Student: What chemical problem does this site pose for a binder?

Tutor: The target is lipid A 3-O-deacylase (PagL) from Jannaschia helgolandensis. The site lies mostly on strands, where greasy side chains alternate with glycines and polar groups, so a binder must cover uneven nonpolar ground without stranding hydrogen-bonding partners. All structures and rankings here are computed, with no experiment behind them.

Student: The target sequence is: MLRISSRPGRLSGFRPLAIAVSAILALSNAAPAQELAFSLGVRETDGNRDAELYVRRMEDERALGLSLVYGAAITDAGAVWAGVGLAGRIETSSGWFVGGSFMPGAYSRGDGPDLGHTLQFRTDVEAGIQLGSSSQISIGLDHTSNGGLGDSNPGSNSIFLRYSVGLR

Our first template, the design to beat, is this minibinder: MSIKEKIIIFLLEEYYKENPSDVVKEMIEALKNGDDKKMKELIKKALEGGENPFFIIFLYFFLF

The two are predicted to dock like this:
């Protein structure tokens, strides 16, 4: 099954991605001590695999080691997701960190898979290291699920590499 | 076992070290046995008990 976007005009979904990424970046410039993360990965749904770019902003810790996060993702099939939720991170004694997040959001399939409902909950885990005073690199997994709200819940999973940088 | 289940078992074992409970131990066994119905019952029991609700909700949505 060869899925080829062979026309430059067939990439019209690029403008919505650029707008979504620009809005997230603009919001990231609004407050200090925040973190912006860029994730590149492969998303699999029922054996179909798409490349995915995901941008996430994490706010300062609010309570109990949890921070507000919001983000948006797009695949090379033009599927988009955007959401908001909570994330936590702990440092291990070995200098690694482990993080996780739970984020309700909205999904639009584009040319990608039908996930059974517009509401999609993105849950990820990651493990990583500090690269410098304000940047990290990590690898992670996510599961995206409609939580049973749809008549079907195929779900999707990704494996990703994440680069994160503190704003300021 | 899937990679997701292996990750969750690891997280449950680390959680158990700090928060020993019979419910968490049963969750680990349910995942090892592939018993999704039991796991969902235990998740509900854990939410009604005293387990960390963010962790328990995270587990549900990561697994299901």
């Amino acid at each position: 099954m060869l899925r080829i976007s062979s026309r430059p005009g067939r990439l019209s979904g690029f403008r919505p991605l650029a707008i979504a990424v620009s809005a997230i970046l603009a919001l990231s410039n609004a407050a200090p001590a925040q973190e912006l993360a860029f994730s590149l990965g492969v998303r699999e749904t029922d054996g179909n695999r798409d490349a995915e770019l995901y941008v996430r902003r994490m706010e300062d810790e609010r309570a109990l080691g949890l921070s507000l996060v919001y983000g948006a993702a797009i695949t090379d099939a033009g599927a988009v997701w955007a959401g908001v939720g909570l994330a936590g991170r702990i440092e291990t004694s070995s200098g690694w960190f482990v993080g996780g997040s739970f984020m309700p959001g909205a999904y639009s399939r584009g040319d990608g898979p039908d996930l059974g409902h517009t509401l999609q909950f993105r849950t990820d885990v990651e493990a990583g290291i500090q690269l410098g005073s304000s940047s990290q690199i990590s690898i992670g997994l996510d599961h995206t699920s409609n939580g049973g709200l749809g008549d079907s819940n195929p779900g999707s999973n990704s494996i990703f590499l994440r680069y994160s940088v503190g704003l300021r | 076992m899937s990679i997701k289940e292996k990750i969750i078992i690891f997280l449950l074992e680390e959680y158990y070290k700090e928060n020993p409970s019979d419910v968490v131990k049963e969750m680990i066994e349910a995942l090892k046995n592939g018993d999704d119905k039991k796991m969902k019952e235990l998740i509900k029991k854990a939410l009604e008990g005293g387990e960390n609700p963010f962790f328990i909700i995270f587990l549900y949505f990561f697994l299901f």

How does the mutant with F54W and F61W fare?

Tutor: It ranks worse, with no reliable placement on the target. In the template's fourth helix, F54 lies against target L66 and L86, and F61 against target F102, F121 and G147. Tryptophan may be too bulky, but either swap could be responsible.

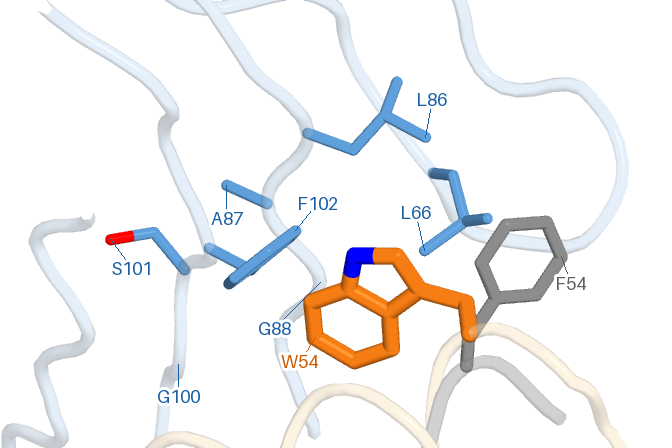
Binder swap F54W near target L66 and L86, with the old side chain gray, the new one orange and target residues blue. In every panel, a dashed line is a polar contact in that particular model; a bond that most other predictions lack is treated as absent in the text.

Student: What about F64K, at the binder's tip?

Tutor: That ranks worse, and its pose is uncertain. F64 hydrogen-bonds to target S145 and N153 through its backbone, which lysine also has, so those bonds don't explain the result.

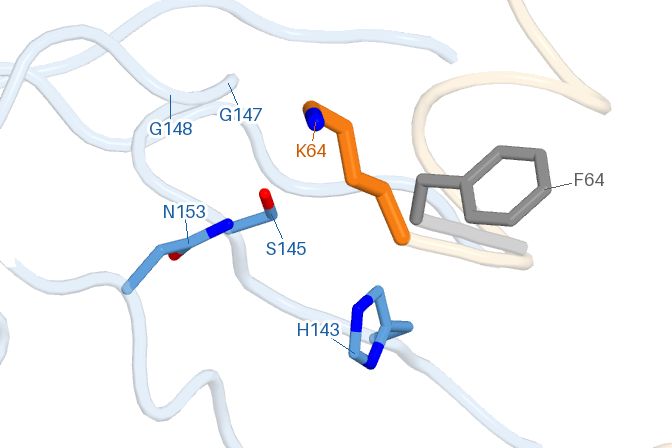
F64K near target S145 and N153.

Student: And F61L with F64Q?

Tutor: The pair ranks worse and finds no dependable pose. Leucine changes the shape facing target F102 and F121, while glutamine makes the tip polar. Their effects can't be separated.

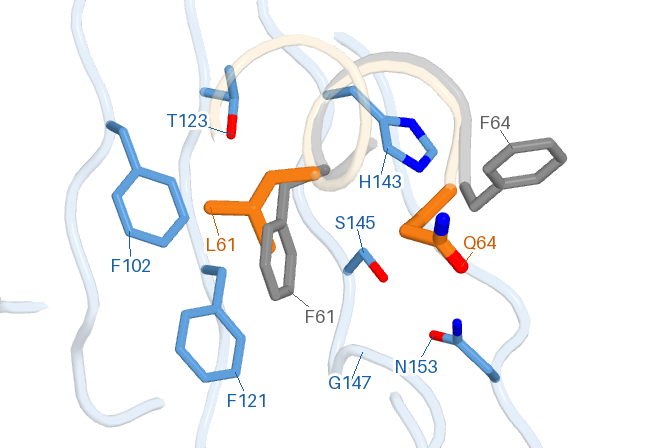
F61L and F64Q overlaid on the earlier pose, near target F102, F121 and S145.

Student: K25E with Y60L?

Tutor: This mutant also ranks worse, without a trustworthy pose. Binder K25, in the second helix, has no lasting target contact, and Y60 only grazes target G147, so the contacts offer little explanation.

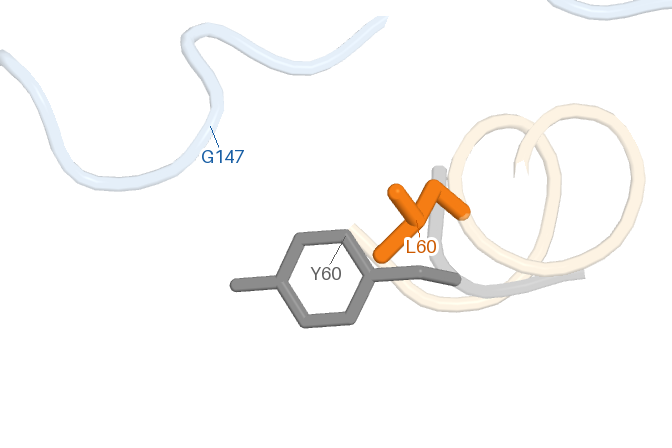
Y60L overlaid on the earlier pose, near target G147.

Student: Suppose we combine L11T and F61Y.

Tutor: The design ranks worse and can't be placed reliably. Tyrosine adds a hydroxyl to the ring beside target F102 and F121. Binder L11 makes no regular target contact, though threonine might weaken its helix.

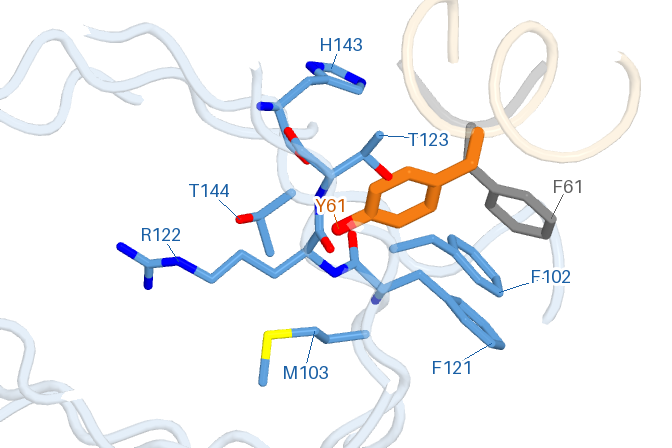
F61Y overlaid on the earlier pose, near target F102 and F121.

Student: What do I7Y and F62N do?

Tutor: Together they rank worse, leaving the pose unresolved. Binder I7 and F62 both touch target L141, and F62 also covers T123, V125 and D142. Both swaps bring polar groups to a largely greasy patch, a plausible cost.

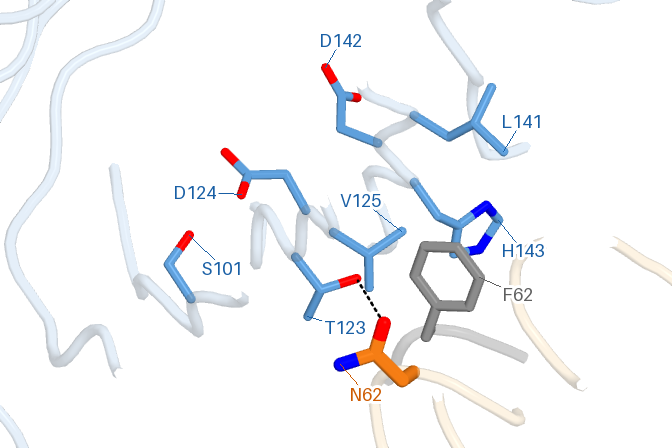
F62N near target T123, V125 and L141.

Student: And F61I alone?

Tutor: It ranks worse, with no convincing pose. Isoleucine is nonpolar but branches next to the backbone, so greasiness alone apparently can't replace the ring against target F102 and F121.

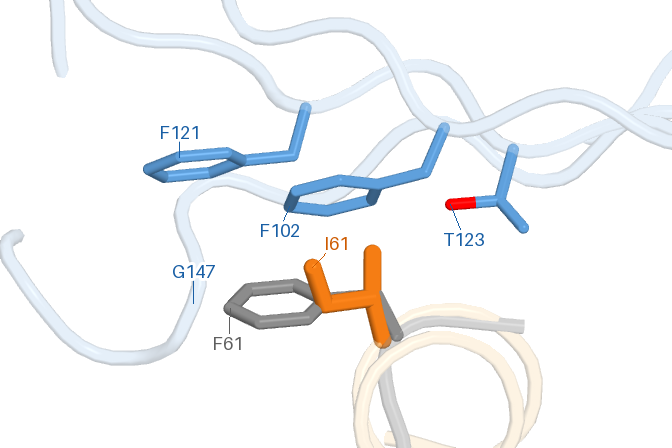
F61I overlaid on the earlier pose, near target F102 and F121.

Student: How about I7A, F61H and F64Y?

Tutor: The trio ranks worse, and its placement is doubtful. Alanine shortens the binder's reach toward target L141, while the other swaps put more polar rings at 61 and 64. Any of them could matter.

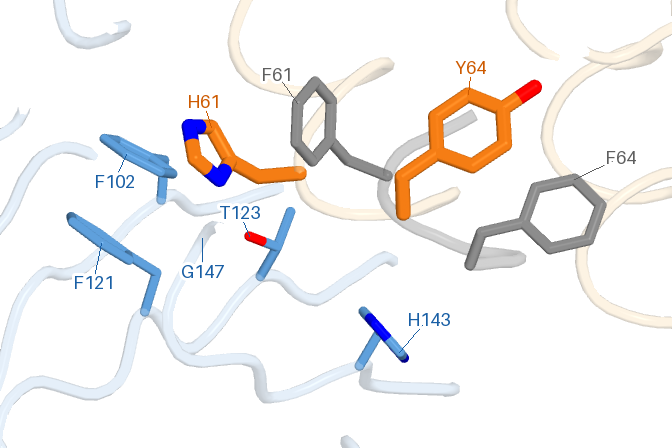
F61H and F64Y near target F102, F121 and H143.

Student: I57E, F58Y and Y60W?

Tutor: They rank worse, with no settled pose. Binder I57 rests on target F102, and F58 spans G100, S101 and T123 through V125. A buried charge or hydroxyl could be costly there, and the larger ring at 60 is another suspect.

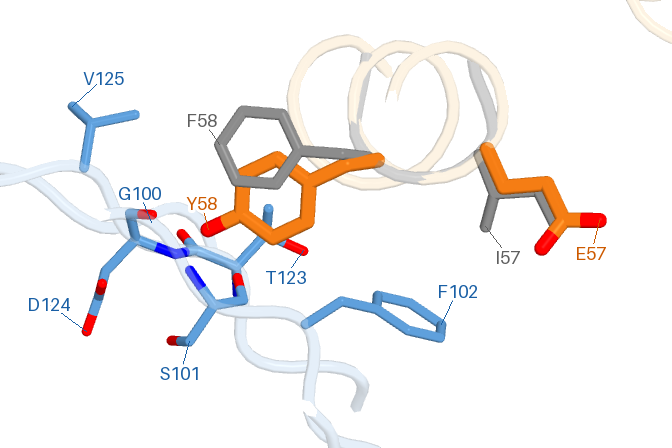
F58Y and I57E overlaid on the earlier pose, near target G100, F102 and T123.

Student: What if the only swap is F58L?

Tutor: That mutant ranks worse and lacks a credible pose. Target G100 has no side chain, leaving a low spot that leucine's shape may fit less well than the ring in this template.

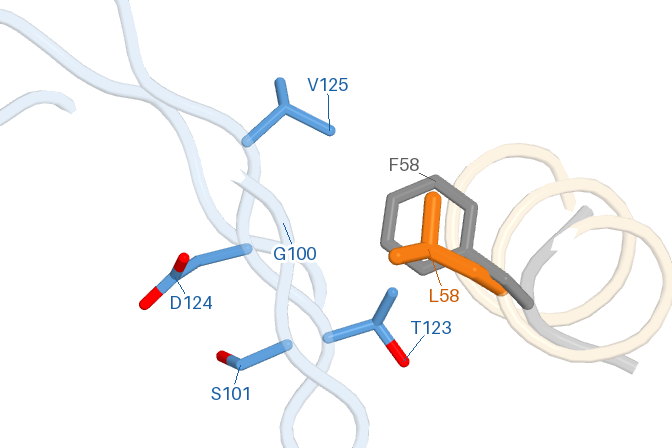
F58L near target G100, T123 and V125.

Student: What happens with K4N and F61G?

Tutor: It ranks far better and becomes the template. Binder K4 hydrogen-bonded to target H143 and leaned on N157; N4 instead hydrogen-bonds to N157. G61 only brushes target F102, T123 and H143. The pose shifts, and binder F58 loses target S101. Removing the ring may let the helix settle differently, while asparagine's amide suits another amide, but neither swap can be credited alone.

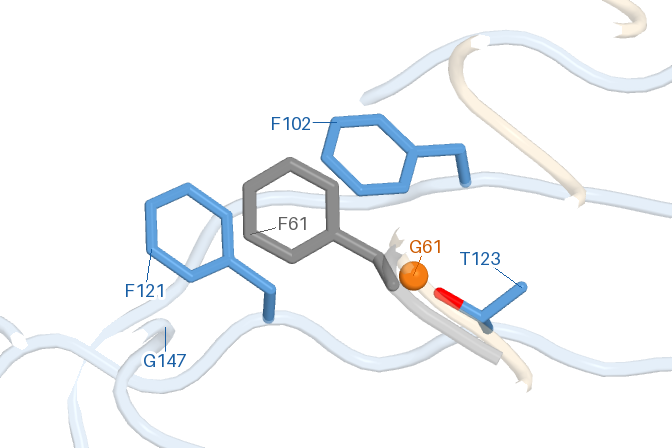
F61G near target F102, F121 and T123.

Student: From there, F54V?

Tutor: Far worse is how it ranks, and the pose becomes unreliable. Binder F54 now covers target L66, L86 and S101, and valine is probably too short to span them.

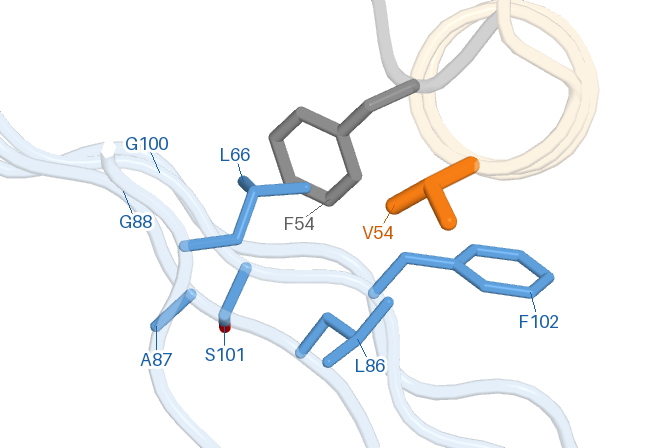
F54V overlaid on the earlier pose, near target L66, L86 and S101.

Student: And I8T, I56M and F58I?

Tutor: This mutant ranks better and is the new template. Binder positions 8 and 56 have no persistent target contact before or after. Where F58 met target G100, T123 and D124, I58 meets G100, S101, F102 and T123. Binder F54 gains G100, while F62 loses T123. Isoleucine may suit the shifted pose, though its contribution isn't isolated.

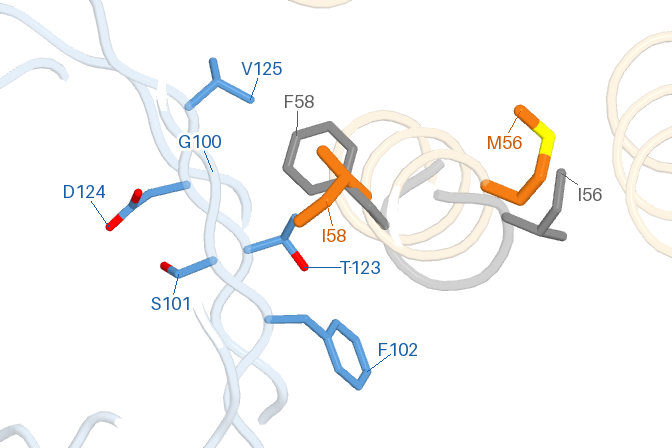
F58I and I56M near target G100, F102 and T123.

Student: What does F10A do?

Tutor: It ranks better, so it is carried forward. Neither residue at this first-helix position keeps contact with the target, so the interface doesn't explain the gain. Alanine's liking for helices might help the fold.

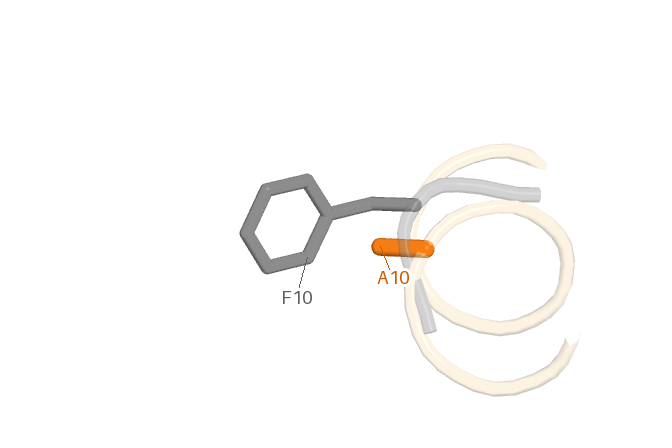
F10A, with no target residue close enough to draw.

Student: How does F62N fare on this template?

Tutor: It ranks far worse. F62 lies on target V125, L141 and D142, whereas N62 merely skims T123 and H143, and binder I58 loses target F102. A small amide seems a poor cover for valine and leucine.

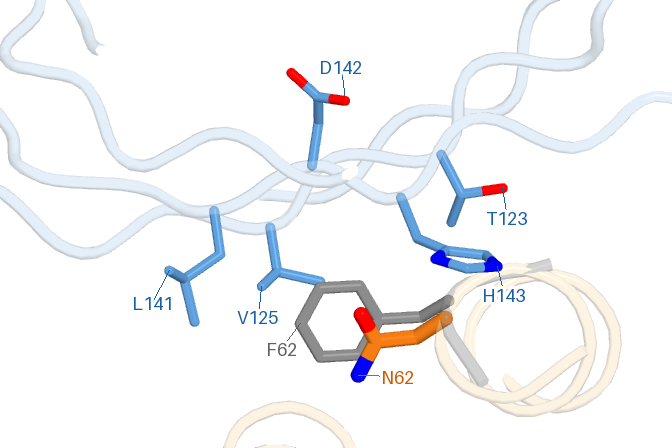
F62N near target V125, L141 and H143.

Student: I3T with F54M?

Tutor: That pair ranks far worse. Binder I3 sits against target L141, which T3 hardly reaches. M54 keeps target L66 and L86 but trades A87 and G100 for S101. Either the smaller, polar threonine or the loss of a flat ring could be responsible.

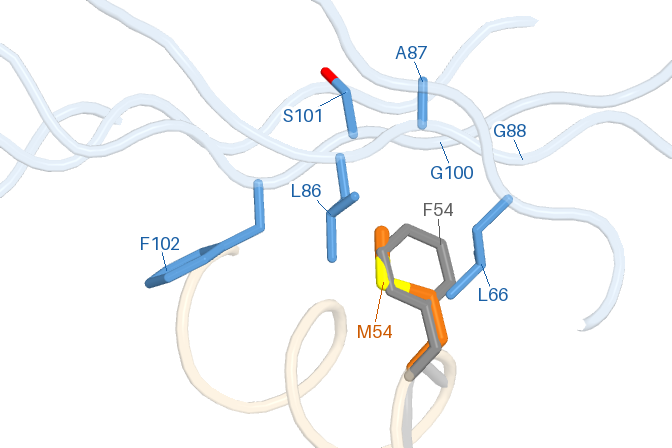
F54M near target L66, L86 and G100.

Student: And F62W?

Tutor: The mutant ranks far worse. W62 keeps target L141 and D142 but exchanges V125 for H143, while binder F54 gains target G88. The larger ring seems to sit differently, and like asparagine it leaves V125.

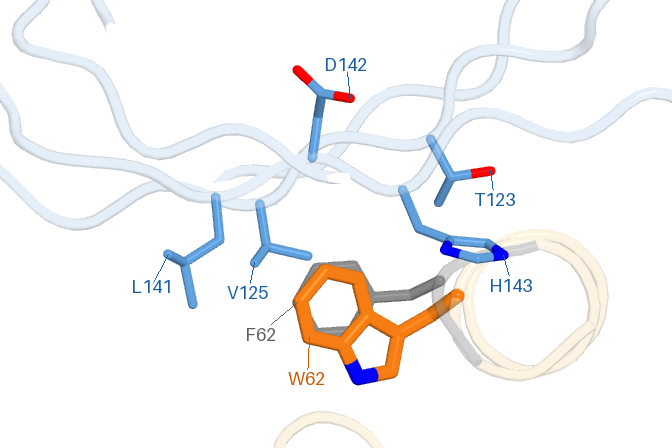
F62W near target V125, L141 and H143.

Student: Which design comes out best overall?

Tutor: The one carrying K4N, I8T, F10A, I56M, F58I and F61G. It ranks far better than the start, and its predicted interface is confident.

Its sequence is: MSINEKITIALLEEYYKENPSDVVKEMIEALKNGDDKKMKELIKKALEGGENPFFMIILYGFLF

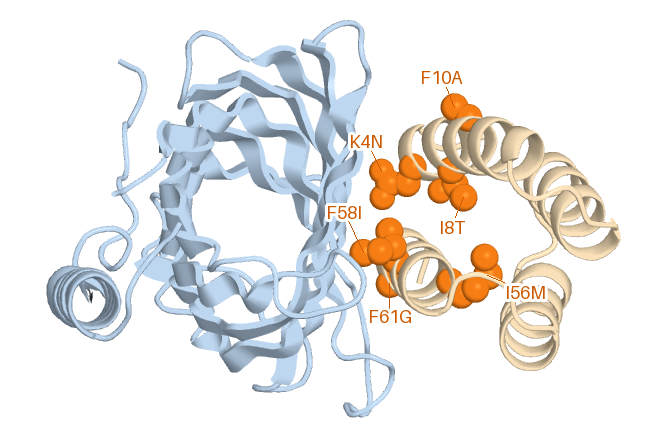
The final complex, with the target pale blue, the binder pale orange and side chains that differ from the start as orange spheres.

Student: So what does this target want from a binder?

Tutor: The predictions favor a nonpolar helix face with closely matched shapes. Binder F54 covers target L66, L86, A87 and G100, and F62 covers V125, L141 and D142. Between them, binder I57 and I58 meet target F102, with I58 also reaching G100, S101 and T123. From the first helix, I3 and I7 rest on target L141. Polar anchors come from binder N4 to target N157 and from the F64 backbone to target S145.

They also favor glycine at binder 61, though only seen alongside N4, and alanine at 10. They disfavor valine at 54, asparagine or tryptophan at 62 and, in the starting design, lysine at 64, isoleucine at 61 and leucine at 58. Keep phenylalanine at 54 and 62, and avoid assuming that any greasy side chain can stand in for another.